Researcher: The target is a DUF3293 domain-containing protein from Pseudoxanthomonas.

Target sequence: MYAPGVTRDDAAMADHRAPADGTGLGEVPEAERARLATAWAAAHYFVTVGRQEWLFRTGMTAPDVERQVMASRYLFITAWNPPPGDAPRHVNDAAQERLHARLHTLGLAFHPALGCNNQGGMVEHGCLVLDATREQADALAREFGQGGTLFWHADAPVRLRMMWPRPPQADGDPYTDWVG

Starting minibinder: MSRFTPEEIERLVDALVRFAARQGLPLTREEARRIVEGVAEGDEEAEQRLFAVFDGYYQSLEQ

Structure prediction before any mutation:
């Protein structure tokens, strides 16, 4: 479910800055925004706690996750593959390290997590972040050029949170929020 | 090239065994490894098997 793109092995010359808000995200066509929402809503997500994986996905509550890591609010976010997508592994790993540092600066606890498309062949490493406010979640998504996150309150269904206005092609999934 | 590190493969194998067991699905660790390694190599049948186990896990949460 990754957008097609050119993978370059240019670690010595890589631009490690997170995309500025709006620059990379604004270049994603509306039809692609809708496709990404459908893909991410169908994806499977894991958090690692105590060397075990616990599953969550949009549209479902996550009681096993919430029993393992108690919080009022949950955020899944990745720093991998901001537009145009398909970054080399080492670029993605460096971005994830920057996300970890940012979370530490904000004083937010987090656990390693990953998202996997419904085909199983595409994996993105991320974080399950505890007790981020909605404002913090959106600011982090924009800082790291991420078009979508999962954000939910304890005991409520997991929701997909897309960082664009709702495109005309969107399928109307009740667990997807378009927040512009 | 494998989409997963060796550590990720081990964690996914452990998870697959645990999730299958929750549903009463007889899946050995060796079978689970073949599934996860197949997924890492893009094997479509392995991917379908993996996600069938995950879907069953979500269904078990509703019970």
């Amino acid at each position: 479910m990754y957008a097609p793109g050119v993978t370059r092995d240019d670690a010595a010359m890589a631009d490690h800055r997170a995309p500025a808000d709006g620059t990379g995200l604004g270049e994603v066509p509306e039809a692609e925004r809708a496709r990404l929402a459908t893909a991410w809503a169908a994806a499977h997500y894991f958090v690692t706690v105590g060397r075990q994986e616990w599953l969550f996905r949009t549209g479902m509550t996550a009681p096993d996750v919430e029993r393992q890591v108690m919080a009022s609010r949950y955020l899944f976010i990745t720093a991998w593959n901001p537009p145009p997508g398909d970054a080399p592994r080492h670029v993605n790993d460096a971005a994830q390290e920057r996300l970890h540092a940012r979370l530490h600066t904000l004083g937010l606890a987090f656990h390693p997590a990953l998202g996997c498309n419904n085909q199983g062949g595409m994996v993105e490493h991320g974080c399950l972040v505890l007790d981020a406010t909605r404002e913090q979640a959106d600011a982090l998504a924009r800082e790291f050029g991420q078009g979508g996150t999962l954000f939910w309150h304890a005991d409520a269904p997991v929701r997909l949170r897309m960082m664009w206005p709702r495109p005309p092609q969107a399928d109307g999934d009740p667990y997807t929020d378009w927040v512009g | 090239m494998s989409r997963f590190t060796p550590e990720e493969i081990e964690r996914l194998v452990d998870a697959l065994v645990r999730f299958a067991a929750r549903q009463g699905l007889p899946l050995t660790r060796e079978e689970a490894r073949r599934i996860v390694e197949g997924v890492a190599e893009g094997d479509e049948e392995a991917e379908q098997r993996l996600f069938a186990v995950f879907d069953g896990y979500y269904q078990s949460l509703e019970q």

The structures and binding effects discussed here are computational estimates, which only experiments could confirm.

What does the first step, L12F in the binder's helix 1, do?

Modeller: It comes out ahead in the prediction and becomes the baseline. Leucine only grazes target F46, whereas phenylalanine rests against target L114 and V123. The larger ring probably fills a nonpolar space that leucine leaves open, although nearby polar contacts also shift.

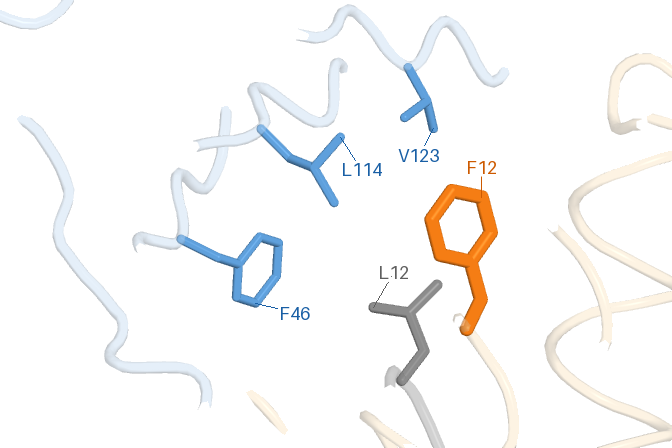
L12F beside target F46, L114 and V123, with the old side chain gray, the new one orange and target residues blue. Each close-up shows one of several predicted models, with close polar atoms joined by dashes; the text follows the consensus of the predictions, so the two can differ.

Researcher: What about E8A/F51Y/Y58W, across helices 1 and 3?

Modeller: That is predicted to be very damaging, and the binder has no reliable placement. Alanine cannot keep E8's salt bridge to target R89 or its hydrogen bond to H125. The other substitutions enlarge rings already fitted against target H44 and its surroundings. Any of the three could be responsible.

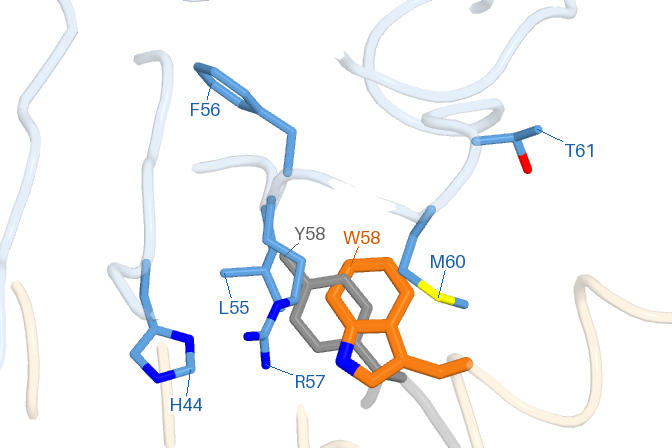
Y58W with target H44, L55, F56, R57 and M60.

Researcher: And F12Q/R22K/E47V/Y58S, in the same helices?

Modeller: Predicted binding is much weaker, with no trustworthy arrangement. Small or polar side chains replace the ring at 12 and the one covering target L55 and M60, plausibly costing nonpolar burial. R22's hydrogen bonds to target Q52 and E53, and E47's to G121, are also at risk.

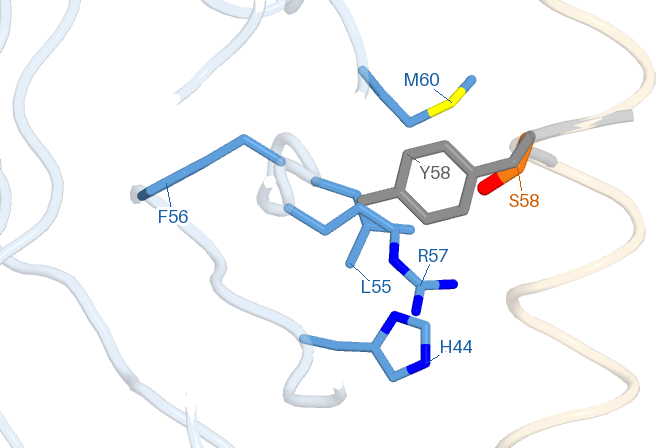
Y58S laid onto the earlier pose, near target L55, R57 and M60.

Researcher: How does F12W/Y57F/L61A fare?

Modeller: It falls far behind in the prediction, and its position is uncertain. Tryptophan may crowd target L114 and V123. In helix 3, phenylalanine lacks the hydroxyl with which binder Y57 can bond to target D64, while L61 had little contact to lose.

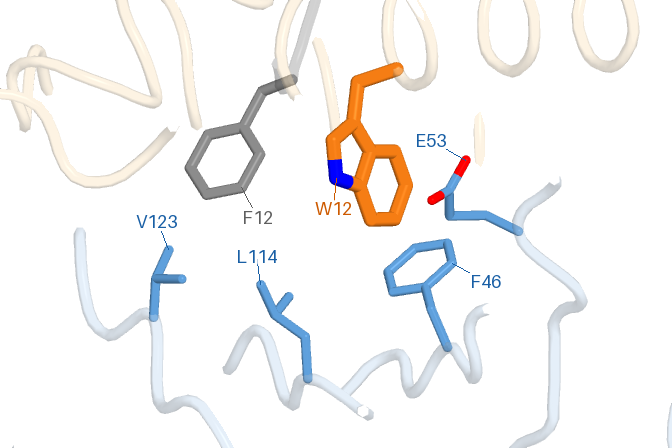
F12W among target F46, E53, L114 and V123.

Researcher: What happens with R11L/R22E/Y57R?

Modeller: The set is computed to be highly unfavorable, yielding no dependable complex. In helix 1, binder R11 was only brushing target H125, but R22 bonded to Q52 and the E53 backbone and lay against W54. Replacing binder Y57 also removes a ring from target L55.

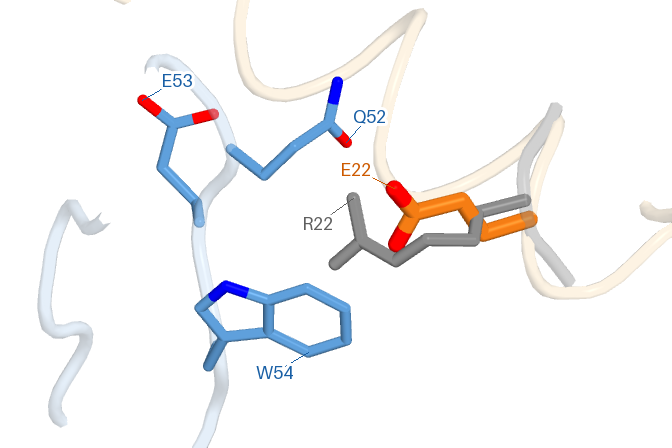
R22E laid onto the earlier pose, beside target Q52, E53 and W54.

Researcher: And E8S/R18F/R22Q, all in helix 1?

Modeller: These are predicted to be strongly deleterious, leaving the docking unresolved. Binder E8 and R18 formed salt bridges with target R89 and E53, respectively, and R22 supplied hydrogen bonds. Neutralizing all three may strip away too much polar anchoring.

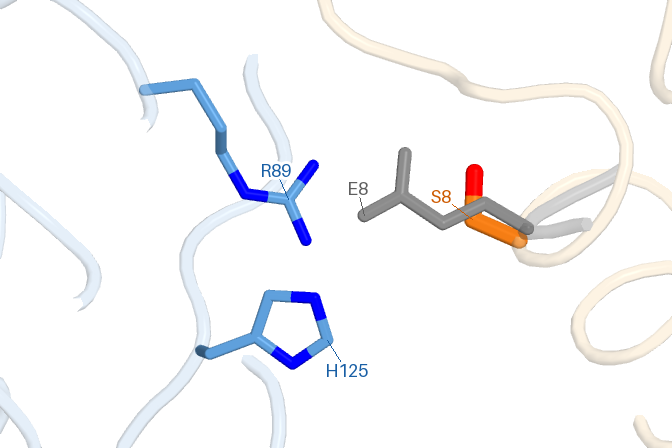
E8S laid onto the earlier pose, near target R89 and H125.

Researcher: What about F12I/E47N/F54S/Y57W?

Modeller: Predicted binding is far weaker, and no placement is convincing. Binder F54, in helix 3, covered target H44, F46 and L55, which serine is too small to do. That is a plausible cost, but the other three substitutions also alter contacting residues.

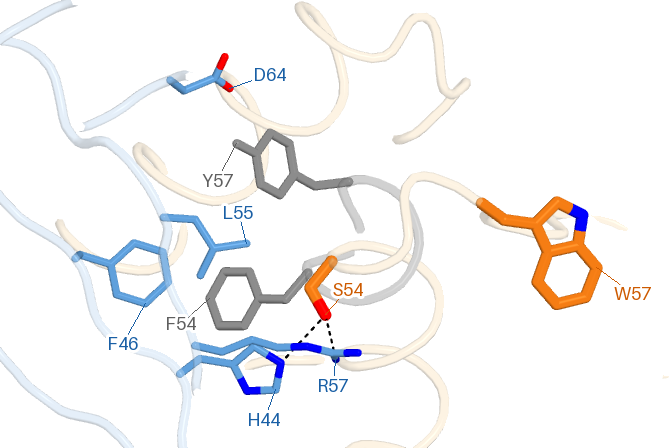
F54S and Y57W with target H44, F46, L55, R57 and D64.

Researcher: What does R22E do alone?

Modeller: It comes out behind in the prediction, though less severely than in combination. Arginine's contacts with target Q52, E53 and W54 vanish, and glutamate makes no lasting replacements. It is shorter, cannot donate those hydrogen bonds and may be repelled by E53.

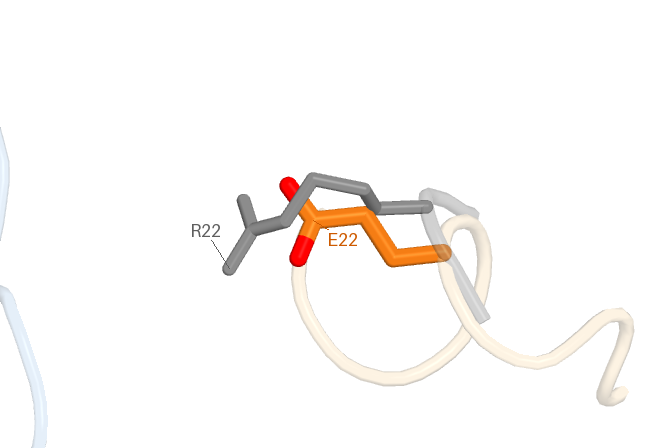
R22E, with the old binder laid onto the new pose.

Researcher: And R11F/R18Q/E47T?

Modeller: This step is predicted to be highly advantageous and becomes the baseline. Previously almost idle, position 11 now lays a ring against target F46, E53 and L114, while binder F12 gains contact with F46 and C116. Binder Q18 gives up the salt bridge to target E53 but bonds to the R51 and E53 backbones. Binder T47 trades a hydrogen bond to target G121 for contact with Q119. A larger hydrophobic cluster is an appealing explanation, though no substitution is isolated.

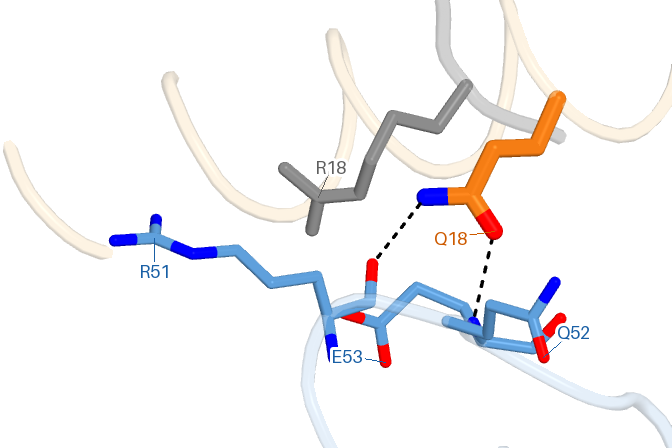
R18Q beside target R51, Q52 and E53.

Researcher: How does F4M/Q18H/D55W/L61H compare?

Modeller: It is computed to be very unfavorable. In the binder's opening loop, position 4 leaves target V123 and scarcely reaches G120. Histidine at 18 gains contacts with target Q52 and W54 but loses the R51 backbone bond. In helix 3, tryptophan at 55 lies against target R57 and M60 at the price of a salt bridge to R57, and position 61 loosens from P63. The new contacts apparently do not make up for the losses.

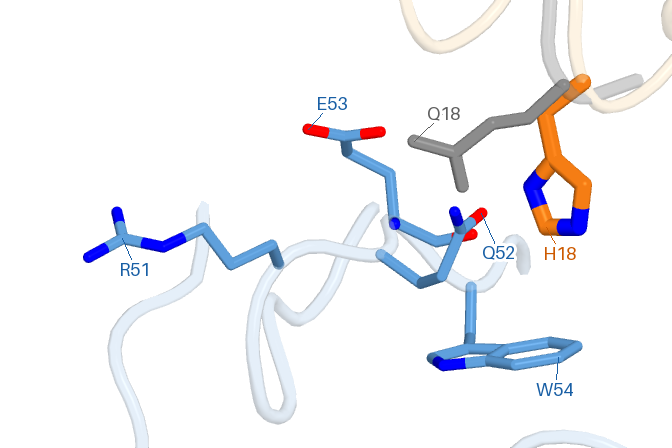
Q18H with target R51, Q52, E53 and W54.

Researcher: What about E8N by itself?

Modeller: Predicted binding is weaker. Asparagine touches target V123 but loses the links to R89 and H125. Binder E7 takes over the R89 salt bridge without rescuing the design, suggesting that glutamate's reach and charge matter specifically at position 8.

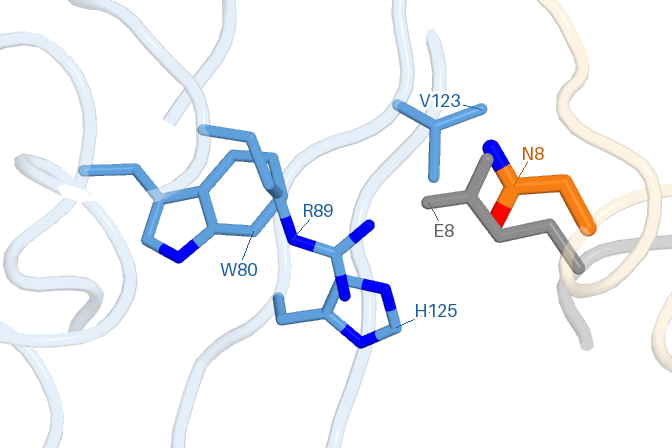
E8N near target W80, R89, V123 and H125.

Researcher: And R3E/V39L/Y57K?

Modeller: The prediction puts it far behind, with no credible docking. It reverses the charge of a loop residue lying on target G121, enlarges a helix 2 residue near G120, and removes the tyrosine contacting L55 and D64. Their separate effects are unknown.

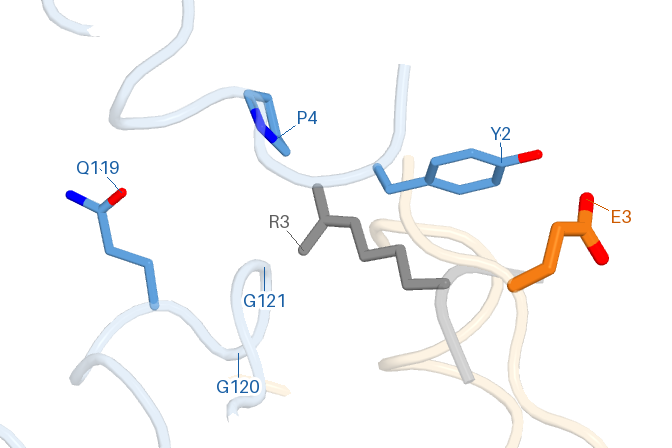
R3E laid onto the earlier pose, near target Q119, G120 and G121.

Researcher: What comes of F4W/F19M/V39A/Y58L?

Modeller: It is predicted to be beneficial and is carried forward. Binder W4 lies on target G120 and bonds to its backbone, something phenylalanine's side chain cannot do. In helix 1, flexible M19 keeps target W54 and L55 while exchanging E53 for F46. Binder A39 gives up a marginal contact. Binder L58 loses the backbone bond to target F56 yet still touches L55, F56, R57 and M60, so that site seems not to require a ring.

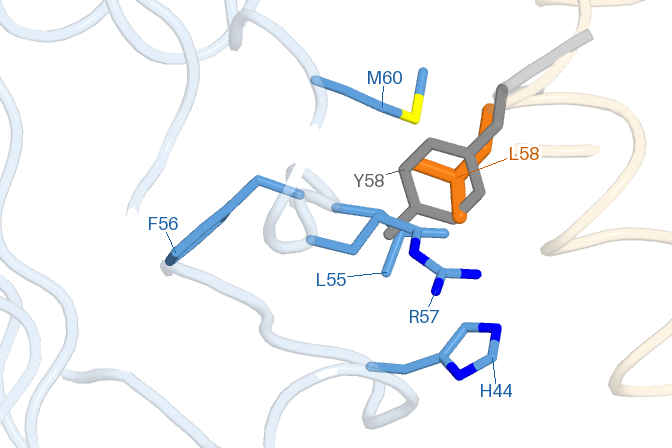
Y58L with target H44, L55, F56, R57 and M60.

Researcher: And R3A/E8I/F12A/L58E?

Modeller: That is predicted to be severely damaging. The alanines lose position 3's hold on target Q119 and G120 and position 12's on F46, C116 and V123. Isoleucine at 8 keeps only target V123. Glutamate at 58 gains a salt bridge to target R57 but leaves L55 and F56, and the new charge pair seems insufficient against so many losses.

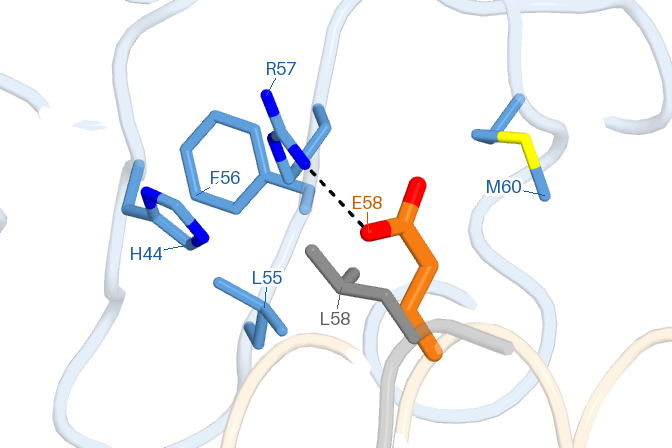
L58E near target L55, F56, R57 and M60.

Researcher: What about T47I/Y57R/L58V, all in helix 3?

Modeller: They are computed to be unfavorable. Isoleucine still touches target Q119, but neither arginine nor the shorter valine stays in contact. This end of the helix appears to release the target surface around L55, M60 and D64.

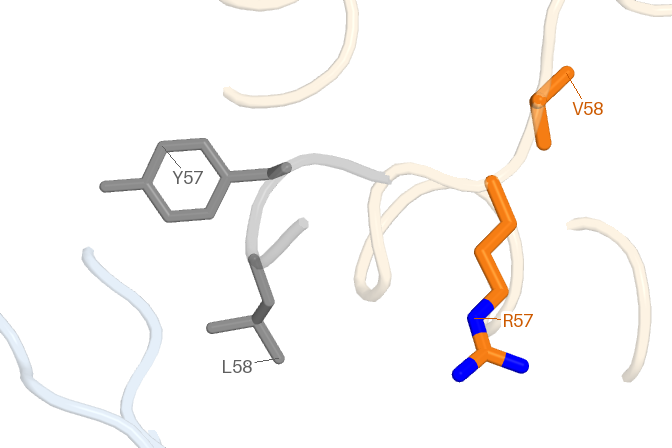
L58V and Y57R, with the old binder laid onto the new pose.

Researcher: Which design is best overall?

Modeller: The one carrying F4W/R11F/L12F/R18Q/F19M/V39A/E47T/Y58L. Its predicted binding is much stronger than the starting design's, and its interface is modelled with confidence.

Final minibinder: MSRWTPEEIEFFVDALVQMAARQGLPLTREEARRIVEGAAEGDEEATQRLFAVFDGYLQSLEQ

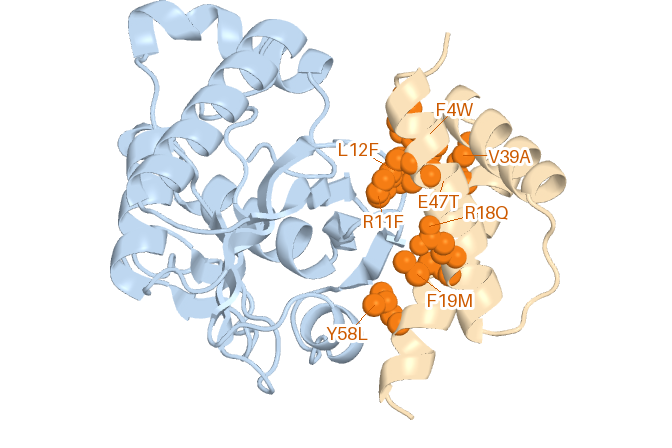
The final complex, with the target pale blue, the binder pale orange and side chains that differ from the start as orange spheres.

Researcher: What does this target want from a binder?

Modeller: The predictions favor hydrophobic coverage of its strands: binder F11, F12, M19, F51 and F54 over target H44, F46, L55, L114, C116 and V123, with leucine at 58 reaching toward M60. Around that, they favor glutamate at 8 for target R89 and H125, glutamine at 18 and arginine at 22 for the backbone around E53, tryptophan at 4 for G120, and tyrosine at 57 for L55 and D64.

They disfavor an acid at binder position 22 and asparagine at 8. Designs that shrink 12 or 54, put serine, glutamate or valine at 58, or replace Y57 also fall behind. Only the preferences at 8, 12 and 22 have support from single substitutions, so the rest are more tentative.